User: The target is a PHP domain-containing protein from Chloroflexota: MDLHVHTTYSDGSCEPVAVVEKAIELGIDHLGIADHYSNLEQYSIASAARLNEYITELTRLKQLYQAKIHLWIGLETSILNSLPYSQLNRLDFVLFEDIETDPRLDYFISQVKPHLRVPVGIAHAQIILLENSFFRLKKEGIFIELNTHYPDRYRSNWARSTWQKLAAREIRISVASDAHDINRVGDTADAVEFVRETNLPLTFWLP

The starting design is a 76-residue minibinder: GAETLYEKLEQVLAAARAYRDDPSPETRRELEEKLRKFRDVPEQQKKAIAVFALELMLPEQKAEAERIIREALGLQ

Predicted complex (target, then binder):
């Protein structure tokens, strides 16, 4: 699986169709495309109209390739954005890239998450957030991304100890490359090895 | 052209760090000026900006900084 890949809809180098075909070539069973949504940053999906185009195209690809791969339609965004909840609720999942502290998690849980009816996760989470918050993450059903672009977030001794606590609590996780270039699509082997080493419950939970 | 929302946000965070490092009338004024640029954004964004700015403050600064930040943004 690789549940976090960027395309030309944001800051990735390849169109969605090329990413999907690469994932099929590699034998990936579950692919998540999660481009940036931001009305604050460049090289992002920045409007409801562009987000509708994104959802339409990825839905077309999901149906076109359904016999060969499971394509999941995601988005990576920030609690700082003006969030288009009606469109977000049409996605398969949403990743939040800036929930790195307890105050940001508190704000997310109280003010943002109640408007979302789809799985939500924390992209490349900071170790200190995970250490302080695993009870709330379990309670709220928030999934946590193992991201091979940020190996220090799981490979340091402190990170390993924290992830073992998450494994004991059966927190939902995803595995992702955060690929922006075609050559990194599916570059998730280190995260899969870490799952094996720590007995994390890598159960596929997308509907 | 005009400043982007991203550039304005970076200015808020820089001004917040300056206030943290030296809480003076000058650094307070700069922080207030940068925050006022967001008075017309939706309330949800104002609240999120306040969370990002306030978390930069030292524990002993948080009560005063919260008043400054909320007033400059037009939050209750």
């Amino acid at each position: 699986m690789d549940l976090h890949v960027h395309t030309t809809y944001s800051d990735g180098s390849c169109e969605p169709v090329a990413v999907v075909e690469k994932a099929i070539e590699l034998g990936i069973d579950h692919l998540g495309i999660a481009d940036h949504y931001s009305n604050l940053e460049q090289y992002s999906i920045a409007s409801a109209a562009r987000l509708n185009e994104y959802i339409t195209e990825l839905t077309r690809l999901k149906q076109l390739y359904q016999a060969k791969i499971h394509l999941w339609i995601g988005l990576e965004t920030s609690i700082l954005n003006s969030l288009p909840y009606s469109q977000l609720n049409r996605l398969d999942f949403v990743l939040f890239e800036d929930i790195e502290t307890d105050p940001r998690l508190d704000y997310f849980i109280s003010q943002v998450k109640p408007h979302l009816r789809v799985p939500v996760g924390i992209a490349h989470a900071q170790i200190i957030l995970l250490e302080n918050s695993f009870f709330r993450l379990k309670k709220e059903g928030i999934f946590i991304e193992l991201n091979t672009h940020y190996p220090d977030r799981y490979r340091s001794n402190w990170a390993r100890s924290t992830w073992q606590k998450l494994a004991a609590r059966e927190i939902r996780i995803s595995v992702a490359s955060d690929a922006h270039d075609i050559n990194r699509v599916g570059d998730t082997a280190d995260a899969v090895e870490f799952v094996r080493e720590t007995n994390l419950p890598l159960t596929f939970w997308l509907p | 052209g005009a400043e982007t929302l991203y550039e304005k946000l970076e200015q808020v965070l820089a001004a917040a760090r300056a206030y943290r490092d030296d809480p003076s009338p000058e650094t307070r004024r700069e922080l207030e000026e940068k925050l006022r640029k967001f008075r017309d954004v939706p309330e949800q964004q104002k609240k999120a900006i306040a969370v990002f700015a306030l978390e930069l403050m030292l524990p002993e600064q948080k009560a005063e900084a919260e008043r400054i930040i909320r007033e400059a943004l037009g939050l209750q």

How does it sit on the target?

Model: All structures and binding outcomes here are computed predictions, not measurements. The binder leans mainly on helix 3. Its Q44 hydrogen-bonds to target Y85 and Y107, and its Q45 to the backbone of target L80. Binder K47, A48 and V51 gather around target Y107, while F52 lies against target I79, L80, D98 and R104. Binder E55 hydrogen-bonds to target T101 and forms a salt bridge with R104. From helix 1, L5 and Y6 meet the target loop at L40.

User: Call the best design so far the template. Does changing Y to R at position 6, Q to D at 45, V to L at 51 and E to K at 55 improve binding?

Model: No, predicted binding declines sharply, and no reliable pose emerges. Lysine would face target R104 with a like charge, and aspartate may fall short of the target L80 backbone, but no single substitution can be blamed.

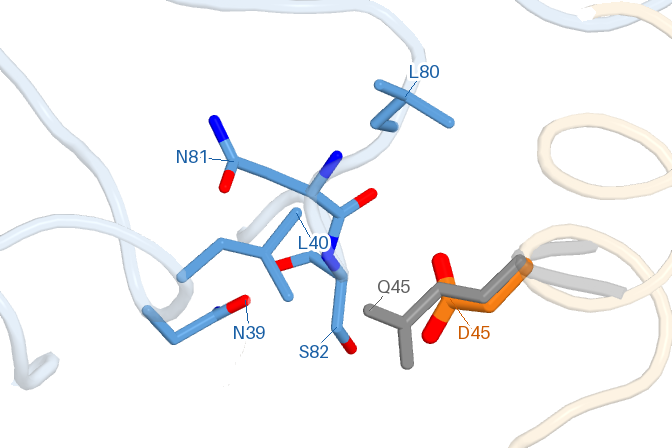
Q to D at 45, overlaid on the earlier pose near target L80, N81 and S82, with the old side chain gray, the new orange and target residues blue. Throughout, dashed lines are the polar contacts of just the one model drawn; the text follows the consensus of the predictions, so the two can differ.

User: How does F to A at position 52 look?

Model: Poor; modelled binding deteriorates. The ring touches four target residues, whereas alanine only grazes L80 and R104. Binder E55 also loses its packing against target T101, though Q44 gains some against target Y85. The site probably needs bulk to cover it.

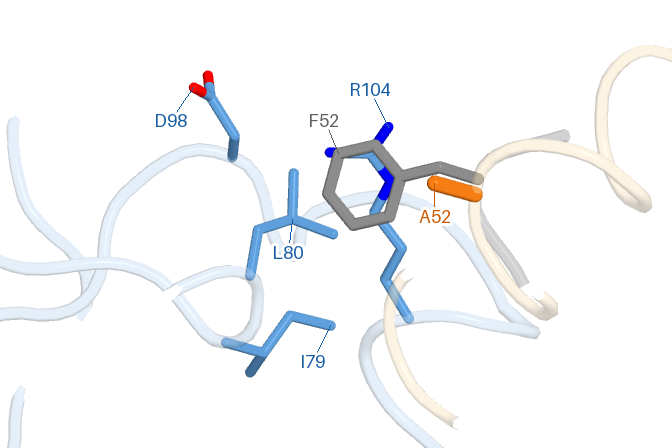
F to A at 52, with target I79, L80, D98 and R104.

User: Where does the variant with A to E at position 48 and E to D at 55 stand?

Model: Far behind the template in predicted binding, with no dependable placement. Glutamate may crowd target L80 and Y107 and bury a charge where alanine fits, while aspartate shortens the reach toward target R104.

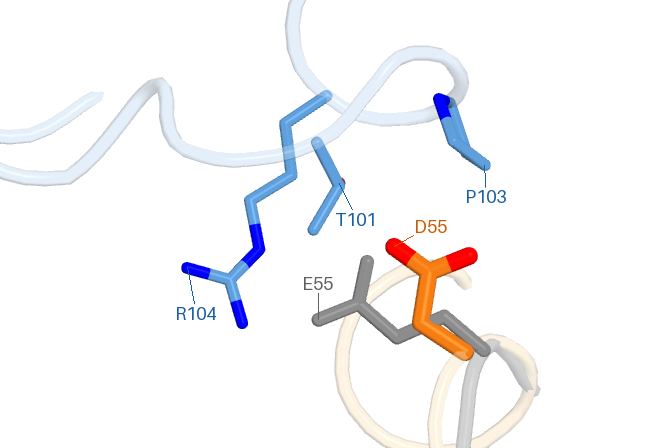
E to D at 55, overlaid on the earlier pose by target T101, P103 and R104.

User: With F to L at position 38 and V to L at 41, is binding tighter or looser?

Model: Tighter, as predicted, so this variant becomes the template. Position 38 is in helix 2 and 41 in the following loop. Neither touches the target steadily before or after, so contacts do not explain the gain.

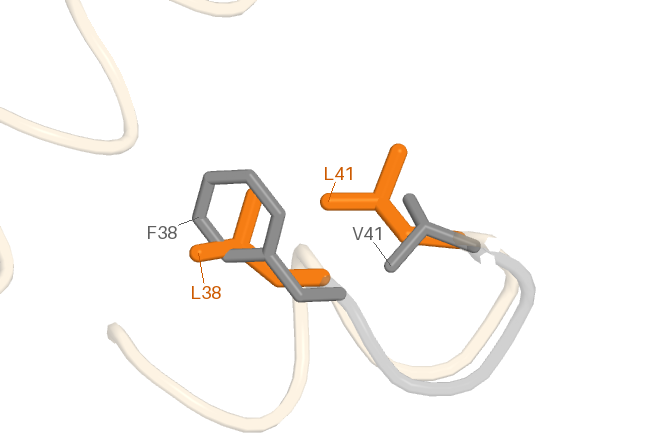
F to L at 38 and V to L at 41, with no target residue close enough to draw.

User: Is P to D at position 42 favourable?

Model: Yes, it is predicted to help and is carried forward. The loop proline only brushes target S82, whereas aspartate hydrogen-bonds to it, plausibly securing the approach to helix 3.

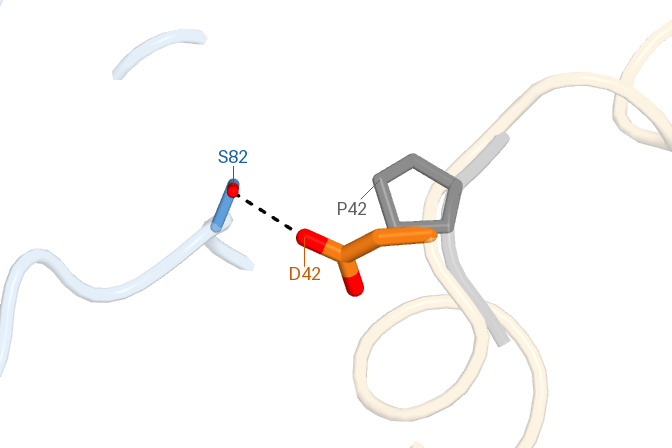
P to D at 42, with target S82.

User: True or false: D to G at position 40 weakens binding.

Model: False; computed binding is roughly equal, and the template keeps aspartate. Neither residue makes lasting target contact from this loop position.

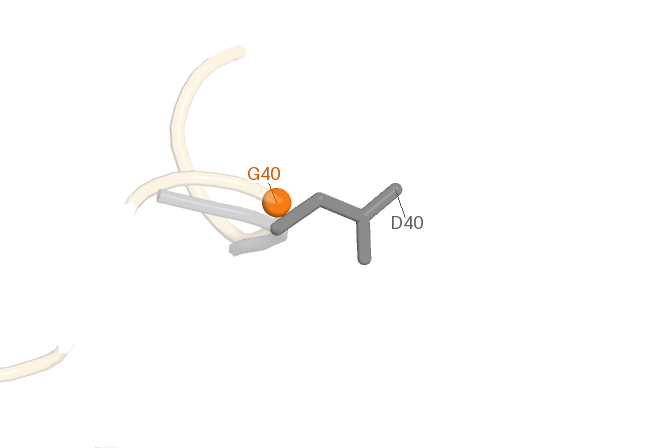
D to G at 40, with no target residue close enough to draw.

User: Do K to L at position 47 and E to L at 55 improve binding?

Model: No, expected binding falls steeply and the pose is uncertain. Leucine cannot reproduce glutamate's bonds to target T101 and R104, and may lie less well than lysine along target Y107.

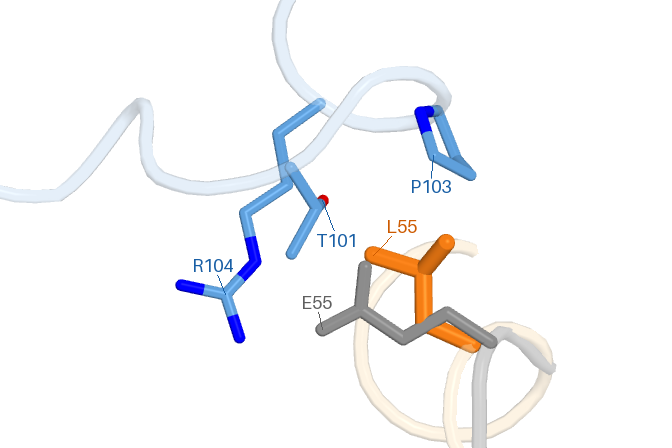
E to L at 55, overlaid on the earlier pose near target T101 and R104.

User: How do F to Q at position 52 and E to L at 55 look?

Model: Very poor in the predictions, with no convincing pose. Both the ring and the acid that meet target R104 are gone, which probably undermines this end of helix 3.

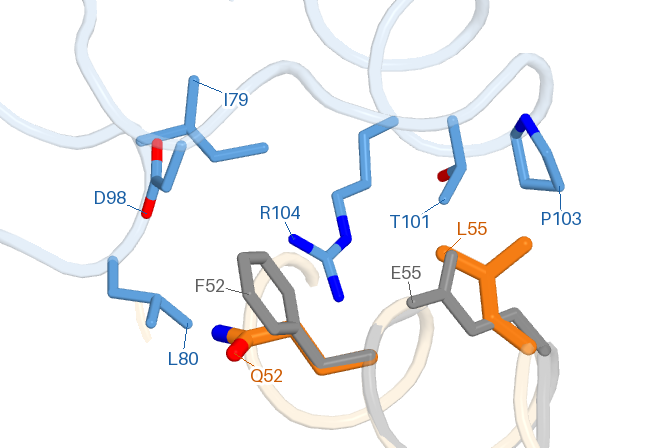
F to Q at 52 and E to L at 55, overlaid on the earlier pose near target L80, D98 and R104.

User: Where do Y to W at position 6 and E to A at 55 leave the design?

Model: Far behind the template, with a shifted pose in the model. Tyrosine only skims target L40 and E41 in the template; tryptophan instead meets target I79, L80, D98 and R104, the patch binder F52 covers in the template. Alanine loses the bonds to target T101 and R104, and binder Q44 loses those to Y85 and Y107. New contacts, including a salt bridge from binder E10 to target R104, apparently cannot compensate.

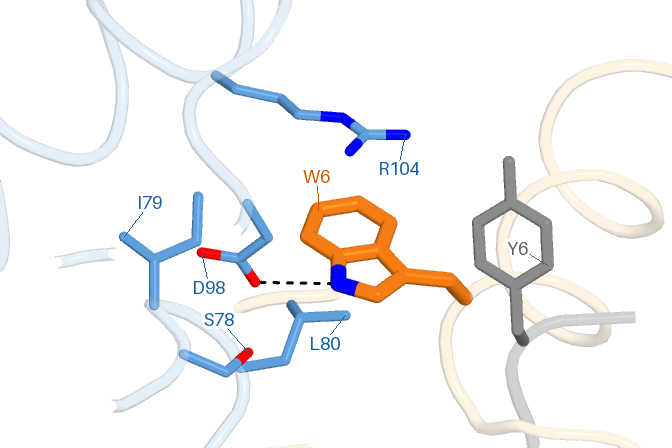
Y to W at 6, with the old binder overlaid on the new pose near target I79, L80, D98 and R104.

User: Is binding tighter or looser with L to N at position 9, K to G at 47, F to D at 52 and E to K at 55?

Model: Much looser by prediction, without a trustworthy pose. Aspartate could repel target D98, and lysine target R104. Glycine removes the side chain lying on target Y107 and may loosen helix 3, while asparagine replaces a light hydrophobic touch on target L80.

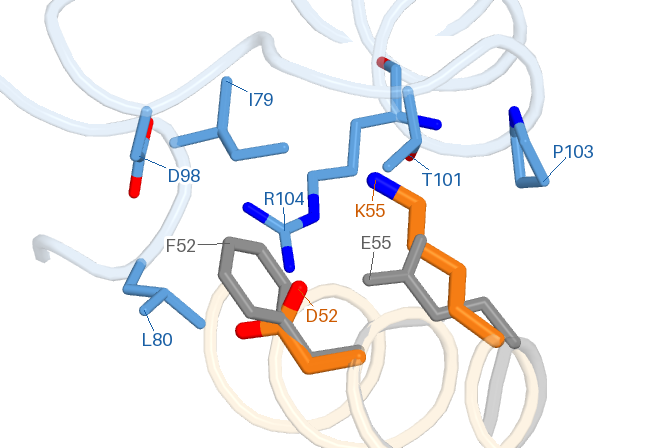
F to D at 52 and E to K at 55, overlaid on the earlier pose near target D98 and R104.

User: Is it favourable to combine L to I at position 5, Q to E at 45, I to V at 49 and E to Q at 55?

Model: No, it is computed to be strongly unfavourable, and placement is unclear. Glutamate cannot donate a hydrogen bond to the target L80 backbone, and glutamine lacks the charge to pair with target R104. Either could matter more than the conservative swaps beside target L40 and L80.

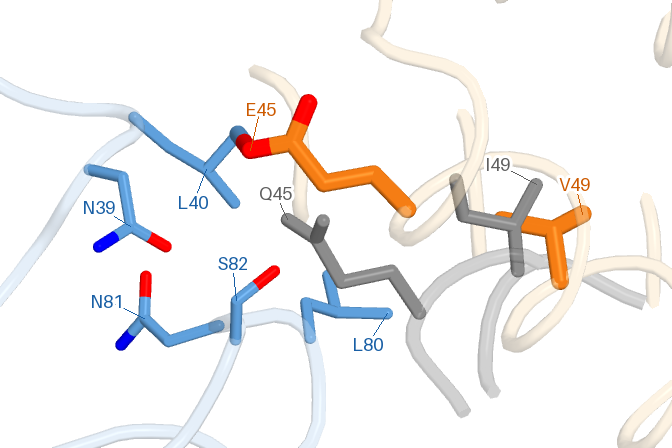
Q to E at 45 and I to V at 49, with target L80, N81 and S82.

User: True or false: Y to N at position 6 with E to D at 55 binds less tightly than the template.

Model: True, in the model. Asparagine rests against target L40. Aspartate keeps the hydrogen bond to target T101 and the salt bridge, but no longer packs against R104. Charge may preserve the pose while length improves the fit, though the effects are not separated.

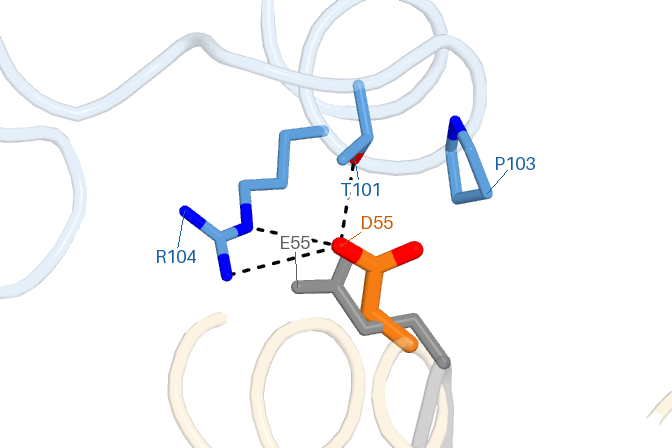
E to D at 55, with target T101, P103 and R104.

User: Do K to E at position 47 and E to A at 55 improve binding?

Model: No, predicted binding drops greatly, leaving no credible pose. Alanine cannot pair with target R104, and glutamate may replace lysine poorly against the ring of target Y107.

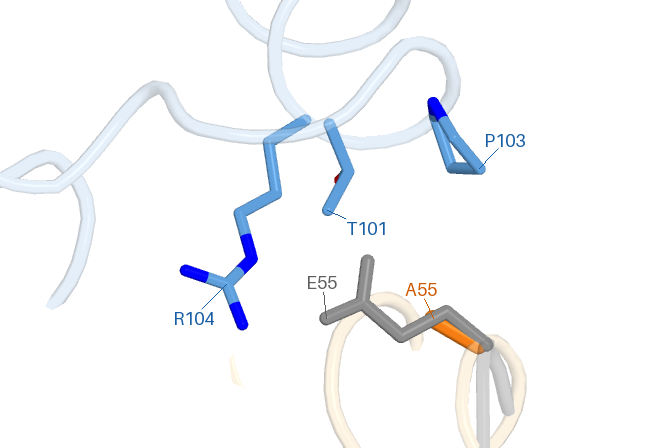
E to A at 55, overlaid on the earlier pose near target T101 and R104.

User: How about Q to F at position 44, Q to R at 45, V to H at 51 and F to Y at 52?

Model: Poor; modelled binding deteriorates badly and the pose is unresolved. Phenylalanine cannot keep the side-chain hydrogen bond to target Y85, and arginine and histidine may crowd target L80 and P103 respectively. The tyrosine's own effect is hidden among these.

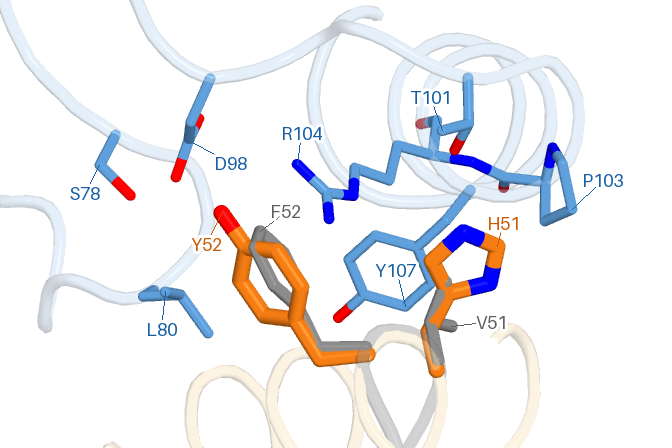
F to Y at 52 and V to H at 51, overlaid on the earlier pose near target D98, P103, R104 and Y107.

User: Where does the variant with Y to M at position 6, L to I at 9, E to D at 43 and F to Y at 52 stand?

Model: Ahead in predicted binding, and all four substitutions enter the template. Tyrosine keeps the ring's packing and adds hydrogen bonds to the side chain and backbone of target D98. Methionine settles against target L40 with a backbone-to-backbone hydrogen bond. Position 9 trades a faint touch on target L80 for one on L40, and 43 still makes no steady contact. The new bonds are a plausible cause, but none is tested alone.

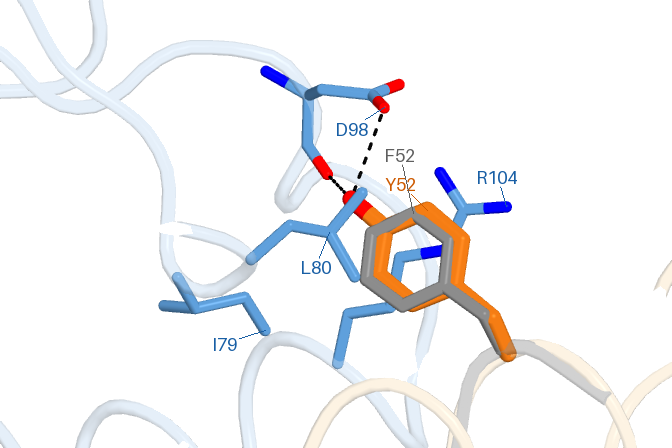
F to Y at 52, with target I79, L80, D98 and R104.

User: Is binding tighter or looser with A to V at position 48 and I to V at 49?

Model: Looser, by prediction. Position 48 still meets target I79, L80 and Y107, and 49 still grazes L80. Binder I9 gains packing on target L40, but Q44 loses it on target Y85. Branched valine may fit the snug site at 48 badly, and it suits helices less than alanine.

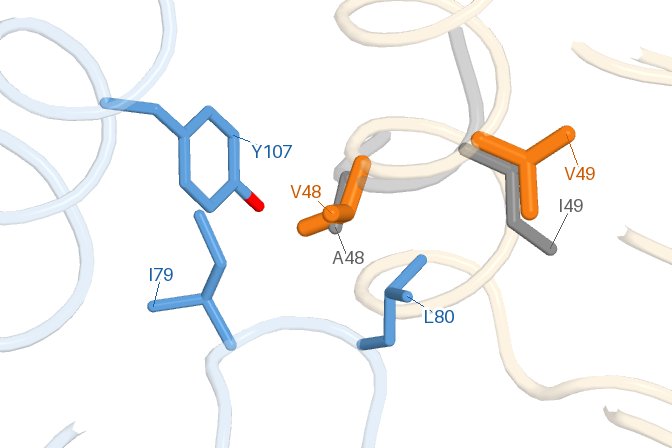
A to V at 48 and I to V at 49, with target I79, L80 and Y107.

User: Is K to Q at position 47 favourable?

Model: It is predicted to be neutral, so lysine stays. Both side chains lie against target Y107, suggesting that this contact needs no positive charge.

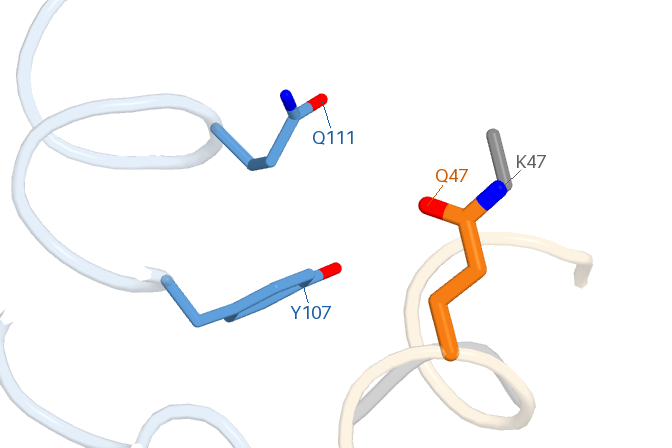
K to Q at 47, with target Y107 and Q111.

User: Which design is best overall?

Model: The current template, predicted to bind far better than the start, with a confidently modelled interface. It carries M6, I9, L38, L41, D42, D43 and Y52: GAETLMEKIEQVLAAARAYRDDPSPETRRELEEKLRKLRDLDDQQKKAIAVYALELMLPEQKAEAERIIREALGLQ

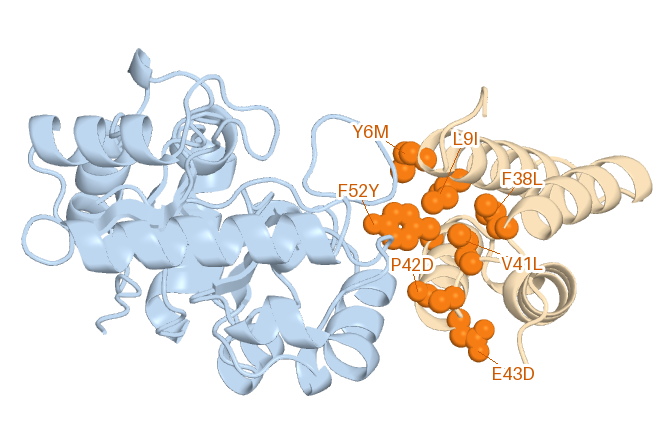
The final complex, with the target pale blue, the binder pale orange and side chains that differ from the start as orange spheres.

User: What does this target want from a binder?

Model: The predictions favour an interface carried by helix 3: glutamines at 44 and 45 for hydrogen bonds, lysine or glutamine at 47, small alanine at 48 and compact valine at 51. They favour a ring at 52, with tyrosine able to bond to target D98, and glutamate at 55 facing target T101 and R104. Every variant replacing that glutamate fares worse, though always alongside other substitutions. At the edges, the favoured design sets D42 against target S82, and hydrophobic L5 and M6 against target L40. The predictions argue against enlarging 48, stripping the ring from 52, or removing or reversing the charge at 55.